# Stepwise mutation of a minibinder against an actinomycete acetyltransferase domain

The target is an N-acetyltransferase domain-containing protein from Actinomycetes.

Target sequence: MADVTVQDDPAQSRYDALLGGGLAGFAAYRLQPDAVVFTHTEVDPAFEGQGIGGALARGALDDVRARGLAVVPLCPFIRAWIERHPDYADLVRS

Starting binder sequence: SEREREVRRLYREFDALVDRYILDDEVELTPEERRVYERASFRVPSPEFRKRYERLSEEEVEEMRRAIEEFRRLVEERLRARAAAR

Predicted complex (target, then binder):
């Protein structure tokens, strides 16, 4: 399967998942001083079944951790993903 | 088309409601509030994925409209409650 690149797009306040240079999905956010609030996540239905959502969640959350910020997983996709990957639970701001 | 314009309008309204509501410093949802938010979020396709919103039926657009209306009521109730607590 082609590699998915996940990168921050601060001009649009979202993390983008890119496949072959094209936008395959995104995780929109809003910044608070100590946290990234994930608000809405979509994966292009043309790329369903290719692991885009999982790559997006992992890439975005790894980047937030590297920045020393917490996560508020308001969007249902990121929340459910964290529930399935408890080694990311420490990022969640209570 | 009129359908495309309506879907774009509903997406913009969802995005604006998120700004009004979730950028409040206390972004904690009750289970009921989370259900309302998630319903709206699942039904709001981004215009960036043109094939997705071009495939919406009239029933799906109506479901989207209803989900956004429920979310609007949630936002208004929460803002009123905060004002009353001052």
């Amino acid at each position: 399967m082609a590699d998915v690149t996940v990168q921050d797009d601060p001009a649009q306040s979202r993390y983008d998942a890119l496949l072959g240079g094209g936008l395959a999905g995104f995780a929109a956010y809003r910044l608070q001083p100590d946290a990234v609030v994930f608000t809405h996540t979509e994966v292009d239905p043309a790329f369903e079944g290719q692991g885009i959502g999982g790559a997006l969640a992992r890439g975005a959350l790894d980047d937030v951790r590297a920045r020393g910020l917490a996560v508020v997983p308001l969007c249902p996709f990121i929340r459910a993903w964290i529930e399935r990957h408890p080694d990311y639970a420490d990022l969640v701001r209570s | 088309s009129e359908r495309e314009r309506e879907v774009r309008r509903l997406y913009r309204e969802f995005d604006a409601l998120v700004d009004r509501y979730i950028l409040d410093d206390e972004v904690e949802l009750t289970p009921e509030e989370r259900r309302v938010y998630e319903r709206a979020s699942f039904r709001v396709p981004s215009p960036e994925f043109r094939k997705r919103y071009e495939r919406l039926s009239e029933e799906e657009v109506e479901e989207m409209r209803r989900a956004i209306e429920e979310f609007r009521r949630l936002v208004e109730e929460r803002l009123r409650a905060r004002a009353a607590a001052r």

All structures and binding changes described here are predictions of a computational model, not experimental observations.

## 1. Tyr37Glu

Tyr37Glu, in the binder's second helix, makes a far poorer predicted binder, so the starting design remains the incumbent. The tyrosine hydrogen-bonds to the backbone of target Thr39 and packs against target Leu74. The variant cannot be placed confidently, perhaps because a shorter, charged side chain serves neither role.

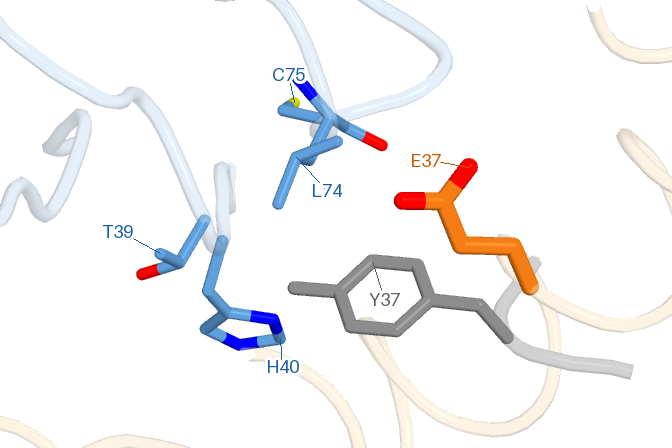
Tyr37Glu, with the old side chain in gray, the new one in orange, and target Thr39, His40, Leu74 and Cys75 in blue. Only one of the repeated predictions is pictured each time, with dashes for its possible hydrogen bonds; a bond that most other predictions lack is treated as absent in the text.

## 2. Phe14Leu + Ser41Phe

With Phe14Leu + Ser41Phe the modelled interaction gets weaker, and the pair is discarded. Both original residues meet target His40, Phe14 by packing and Ser41 by a hydrogen bond. The variant has no reliable pose, leaving it unclear which change is responsible.

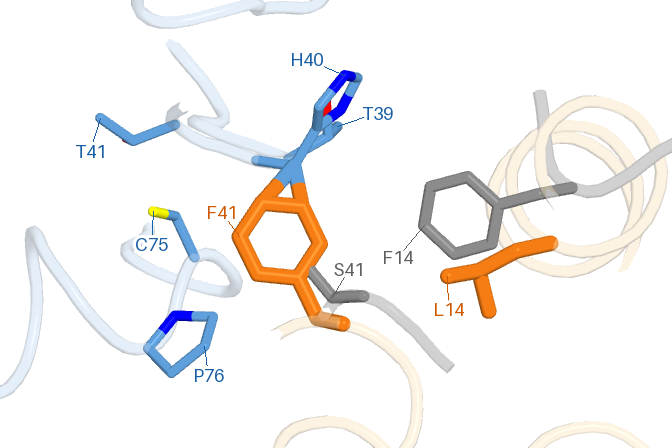
Phe14Leu + Ser41Phe near target Thr39, His40 and Pro76.

## 3. Ile22Met + Ser41Leu

Ile22Met + Ser41Leu leaves predicted binding about the same and is not kept. In the first helix, methionine extends isoleucine's packing on target Val37 to Arg30 and Gln32. Leu41 trades a hydrogen bond to target His40 for packing on it and Pro76, while binder Phe14 and Val44 lose their His40 contacts. Gains and losses may cancel.

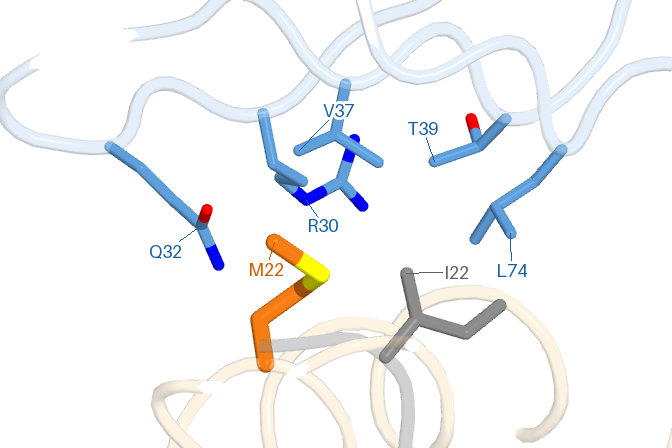
Ile22Met beside target Arg30, Gln32 and Val37.

## 4. Leu23Phe + Glu28Asp

Leu23Phe + Glu28Asp is expected to make little difference, and the incumbent stands. The original loop residues only graze target Gln32 and Ser94, respectively. Phe23 forms a backbone hydrogen bond to Gln32 and Asp28 makes no lasting contact, suggesting that both side chains are peripheral.

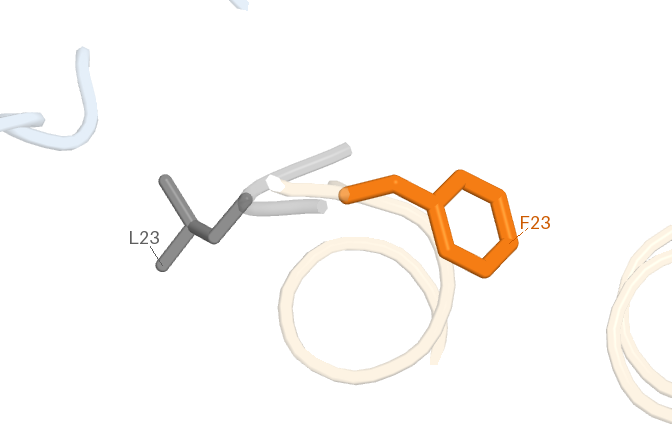
Leu23Phe, with the old binder superimposed on the new pose and no target residue near enough to draw.

## 5. Val18Leu

The modelled interface is essentially unchanged by Val18Leu, which is set aside. Either residue packs from the first helix against target Thr39. Binder Ile22 now reaches Thr39 too, without evident benefit.

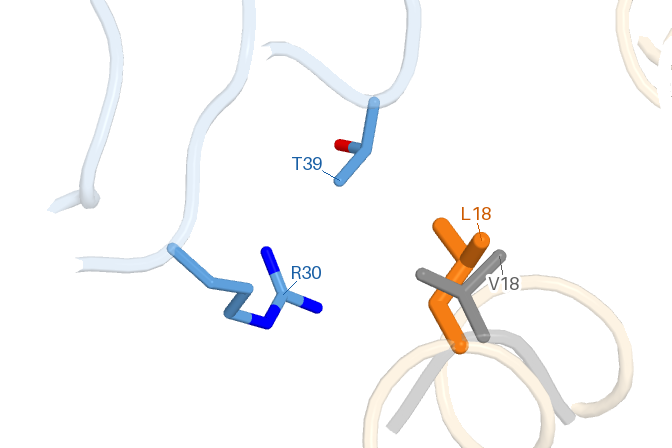
Val18Leu next to target Arg30 and Thr39.

## 6. Tyr37Ala + Arg52Lys

Tyr37Ala + Arg52Lys is expected to hurt severely and is rejected. Alanine lacks the ring and hydroxyl that engage target Leu74 and Thr39. Lysine keeps the charge with which Arg52, in the third helix, pairs with target Glu42. No dependable pose emerges, but step 1 makes the missing tyrosine the likelier cause.

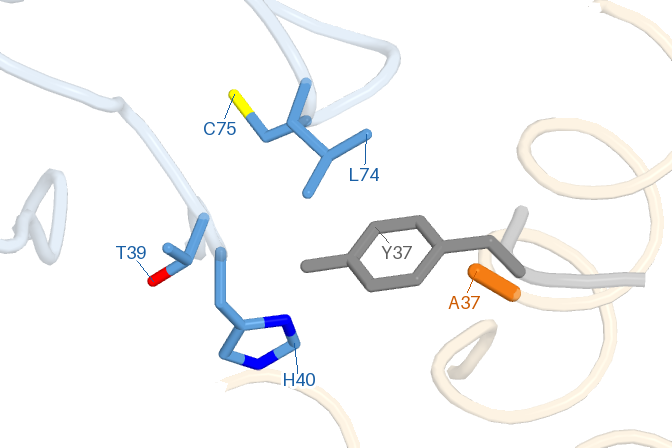
Tyr37Ala, superimposed on the earlier design's pose, by target Thr39, His40 and Leu74.

## 7. Ser41Asp + Phe42Gln

The modelled interface improves with Ser41Asp + Phe42Gln, which becomes the incumbent. Asp41 retains the hydrogen bond to target His40, and a carboxylate may be the better partner for histidine. Phe42 only brushes target Pro76, and Gln42 has no steady contact here. Binder Ser46 gains a hydrogen bond to target Glu42, while binder Val44 loses its backbone bond to His40. Neither mutation can be credited alone.

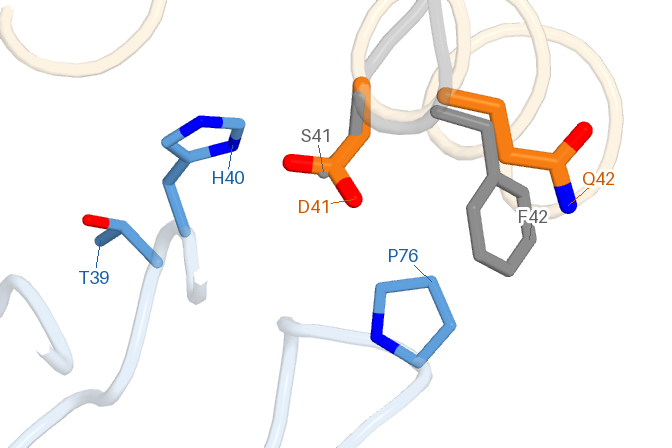
Ser41Asp + Phe42Gln facing target Thr39, His40 and Pro76.

## 8. Glu38Trp + Arg52Asn

Glu38Trp + Arg52Asn gives a better predicted binder and is carried forward. Glu38 touches target Pro76 and forms a salt bridge with Arg79. Tryptophan packs on both and hydrogen-bonds to the backbone of target Leu74, a fitting use of a broad ring with a donor nitrogen. Asn52 replaces the salt bridge to target Glu42 with a hydrogen bond and still rests on Pro45. Apparently the pair compensates for both lost salt bridges.

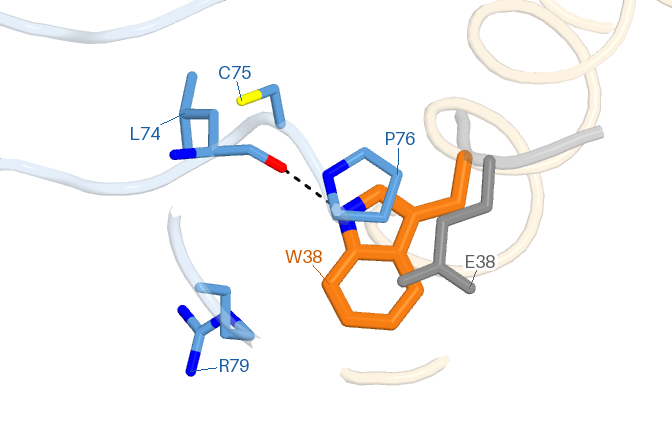
Glu38Trp against target Leu74, Cys75, Pro76 and Arg79.

## 9. Arg34Trp + Phe49Tyr

Under Arg34Trp + Phe49Tyr the modelled interaction gets much weaker, and the incumbent is retained. Binder Arg34 sits near the like-charged target Arg79, while the loop residue Phe49 nestles against target Leu23 to Phe26 and Glu42 to Pro45. That close fit may leave no room for a hydroxyl, but the variant's pose is uncertain and the bulky Trp34 could also be responsible.

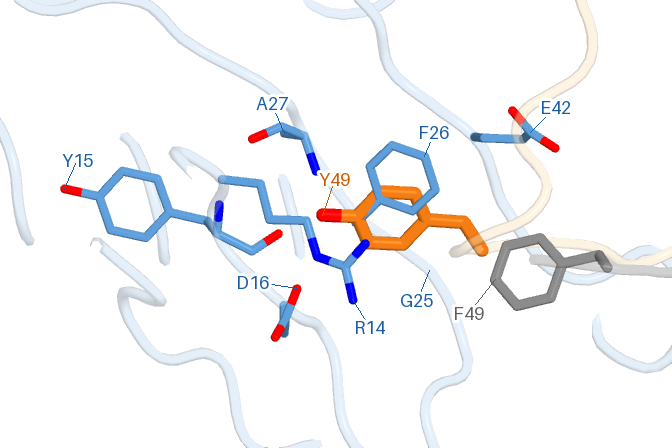
Phe49Tyr, overlaid on the earlier design's pose, near target Arg14, Gly25, Phe26 and Glu42.

## 10. Tyr11Trp + Leu23Ala + Lys51Glu

Tyr11Trp + Leu23Ala + Lys51Glu is expected to help, and all three enter the incumbent. Before and after, binder residue 11 packs on target His40, residue 51 packs on target Pro45, and residue 23 makes no stable contact. The contacts therefore do not explain the gain.

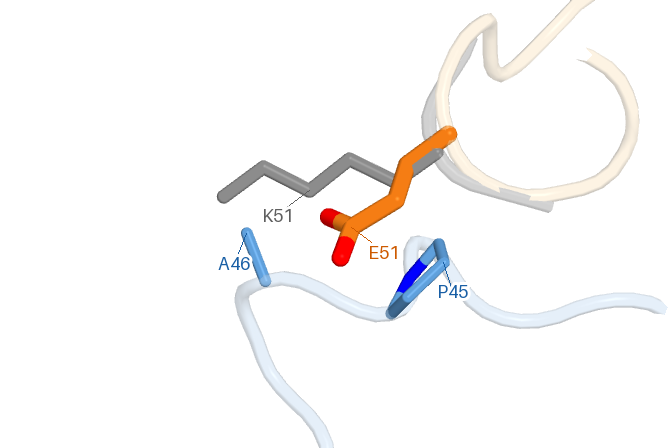
Lys51Glu beside target Pro45 and Ala46.

## 11. Ile22Val + Glu48Val

The modelled interface deteriorates with Ile22Val + Glu48Val, and the pair is dropped. Val22 keeps its packing on target Arg30 and adds Val37 and a backbone hydrogen bond to Gln32. Val48 still touches target Phe26 but gives up glutamate's salt bridge to Arg14 and packing on Leu23. Losses at this loop position plausibly outweigh the new contacts.

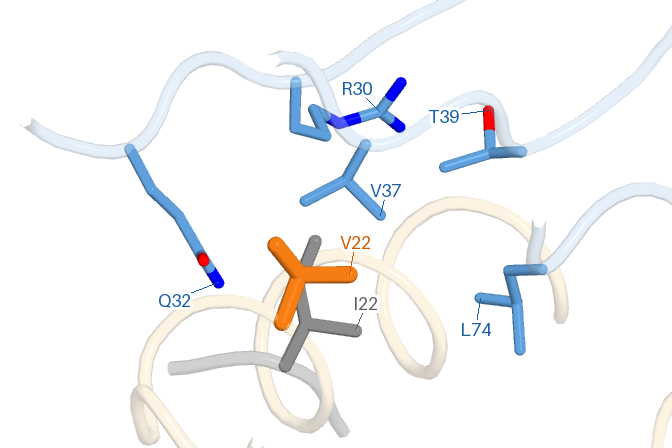
Ile22Val near target Arg30, Gln32 and Val37.

## 12. Tyr21Phe + Val27Leu

The modelled interaction gets stronger with Tyr21Phe + Val27Leu, and both are kept. Neither aromatic residue at binder position 21 holds a steady contact in this comparison. In the following loop, Leu27 packs on target Val72, as valine does, and also reaches Leu74. Fuller coverage of this hydrophobic patch may account for the gain.

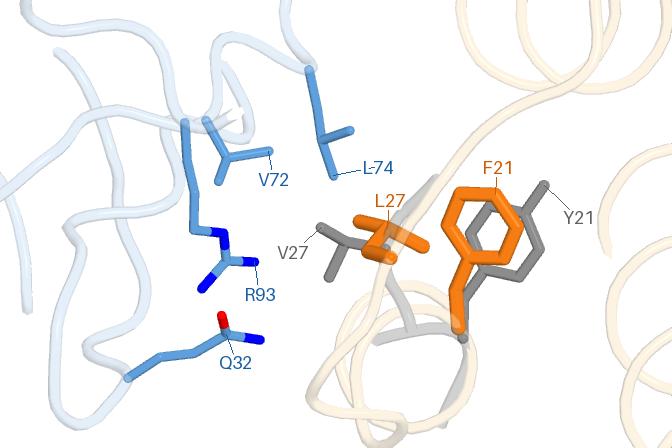
Tyr21Phe + Val27Leu with target Gln32, Val72, Leu74 and Arg93.

## 13. Trp38Glu + Phe49Leu

Trp38Glu + Phe49Leu yields a much poorer predicted binder and is not adopted. Glu38 regains the salt bridge to target Arg79 but forfeits the hydrogen bond to the Leu74 backbone. Leu49 keeps part of phenylalanine's footprint but no longer covers target Leu23, Ala24 or Gly25. Both aromatic rings may matter, though their effects are not separated.

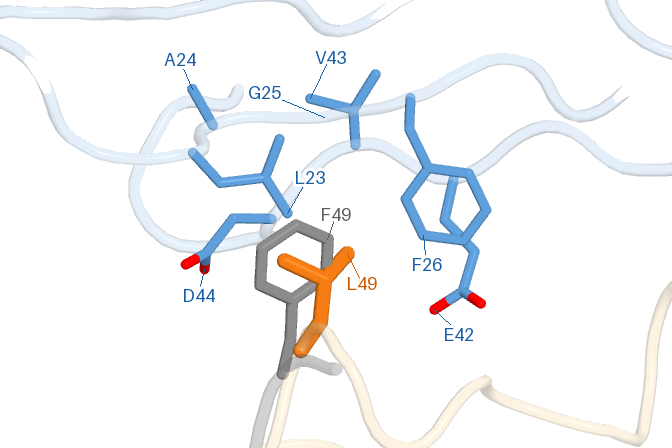
Phe49Leu among target Leu23 to Phe26 and Glu42 to Asp44.

## 14. Ile22Val

On its own, Ile22Val is expected to help, and it joins the incumbent. Isoleucine packs only on target Arg30, whereas valine also meets Gln32 and Val37 and forms a backbone hydrogen bond to Gln32. Binder Val18 reaches target Arg30, and binder Asp25 and Glu26 gain backbone hydrogen bonds to target Gln32 and Arg93, respectively. The smaller side chain seems to let this segment settle closer. Although the background differs, this points to Glu48Val as the liability in step 11.

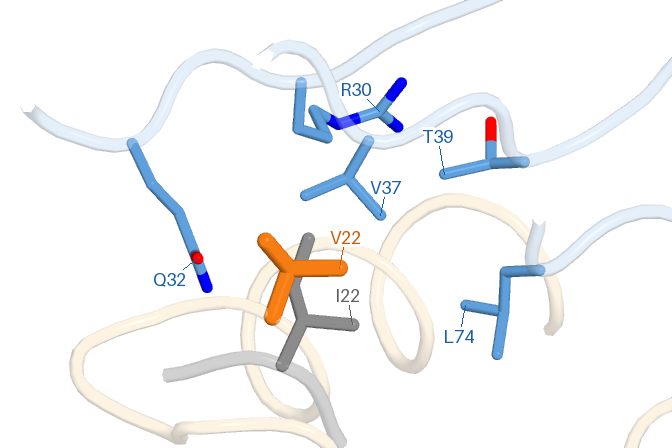
Ile22Val with target Arg30, Gln32, Val37 and Thr39.

## 15. Tyr37Phe + Ser46Lys

The modelled interface deteriorates sharply with Tyr37Phe + Ser46Lys, so the incumbent stays. Phe37 preserves packing on target Thr39 and Leu74 but cannot hydrogen-bond to the Thr39 backbone. Lys46 touches target His40 in place of serine's packing on Phe26 and its backbone and side-chain hydrogen bonds to Glu42. Either loss of polar anchoring could be costly.

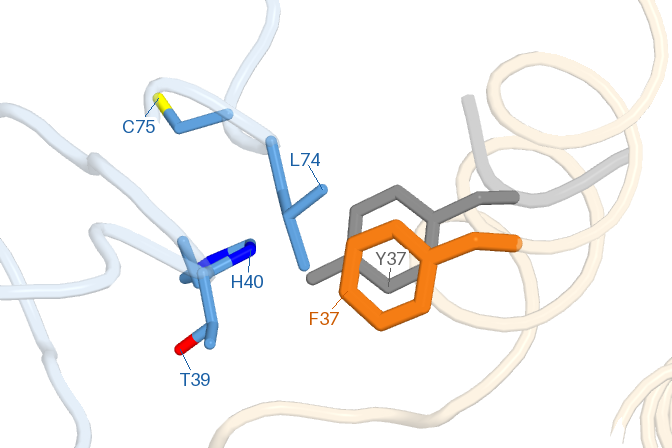
Tyr37Phe by target Thr39, His40, Leu74 and Cys75.

## 16. Val22Ile + Glu48Ala + Glu51Lys

Val22Ile + Glu48Ala + Glu51Lys is expected to hurt badly and is discarded. Ile22 loses packing on target Gln32, undoing the mutation of step 14. Ala48 loses the salt bridge to target Arg14 and the contact with Leu23, echoing step 11. Lys51 leaves target Pro45 for a salt bridge with Glu42, which apparently does not compensate.

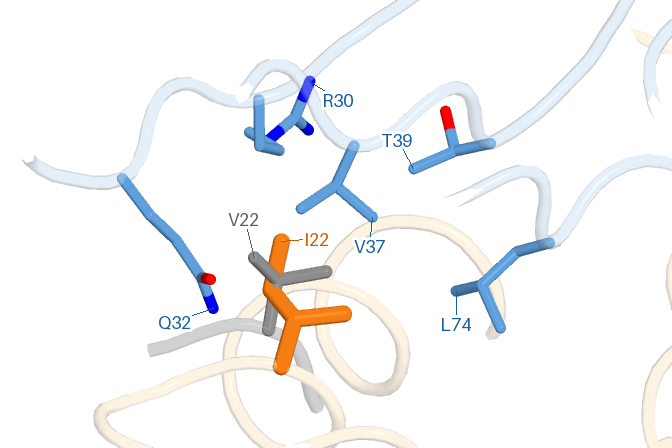
Val22Ile alongside target Arg30, Gln32 and Val37.

## 17. Phe21Lys + Leu27Glu + Val44Ala

Predicted binding is far weaker after Phe21Lys + Leu27Glu + Val44Ala, and the incumbent is unchanged. In the incumbent, Phe21 now packs on target Leu74, and Leu27 on target Val37 and Val72. Neither charged replacement holds a contact, consistent with this patch preferring nonpolar partners. Binder residue 44 only skims the target in either form.

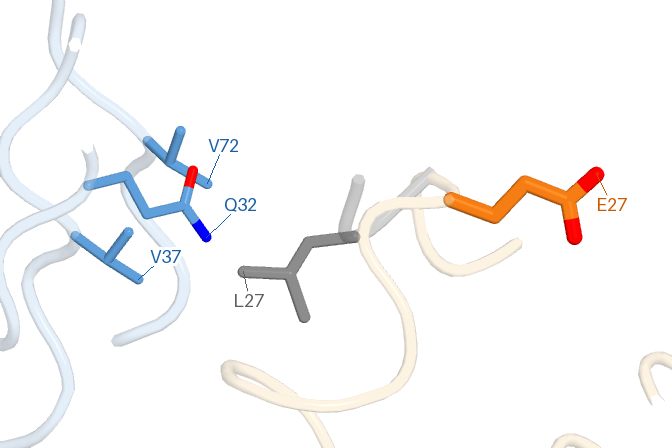
Leu27Glu near target Gln32, Val37 and Val72.

## The final design and what the target favors

The best design is the incumbent from step 14, a far better predicted binder than the start, with a confidently modelled interface. It carries Tyr11Trp + Tyr21Phe + Ile22Val + Leu23Ala + Val27Leu + Glu38Trp + Ser41Asp + Phe42Gln + Lys51Glu + Arg52Asn.

Final binder sequence: SEREREVRRLWREFDALVDRFVADDELELTPEERRVYWRADQRVPSPEFRENYERLSEEEVEEMRRAIEEFRRLVEERLRARAAAR

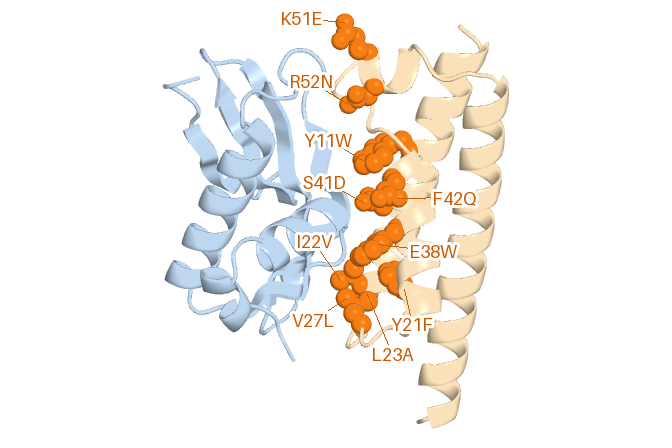
The whole final complex, with the target in pale blue, the binder in pale orange, and side chains that differ from the start as orange spheres.

The predictions favor three aromatic anchors on the binder: Tyr37, bonded to the target Thr39 backbone; Trp38, lying on target Pro76 and Arg79; and Phe49, spanning the surface around target Phe26 and Glu42. They also favor nonpolar side chains at binder positions 21, 22 and 27 against target Val37, Val72 and Leu74, with compact valine preferred to isoleucine at 22.

Among polar contacts, the favored design pairs binder Glu48 with target Arg14, binder Asp41 with target His40, and binder Ser46 and Asn52 with target Glu42. Binder Asp15 and Asp19 form salt bridges with target Arg30, though neither is varied here.

The predictions argue against replacing Tyr37 or Phe49, even conservatively, removing the acid at 48, putting lysine at 46, or placing charges at 21 and 27. Most of these inferences rest on combined mutations, and only Tyr37Glu and Ile22Val tie a change in predicted binding to a single substitution.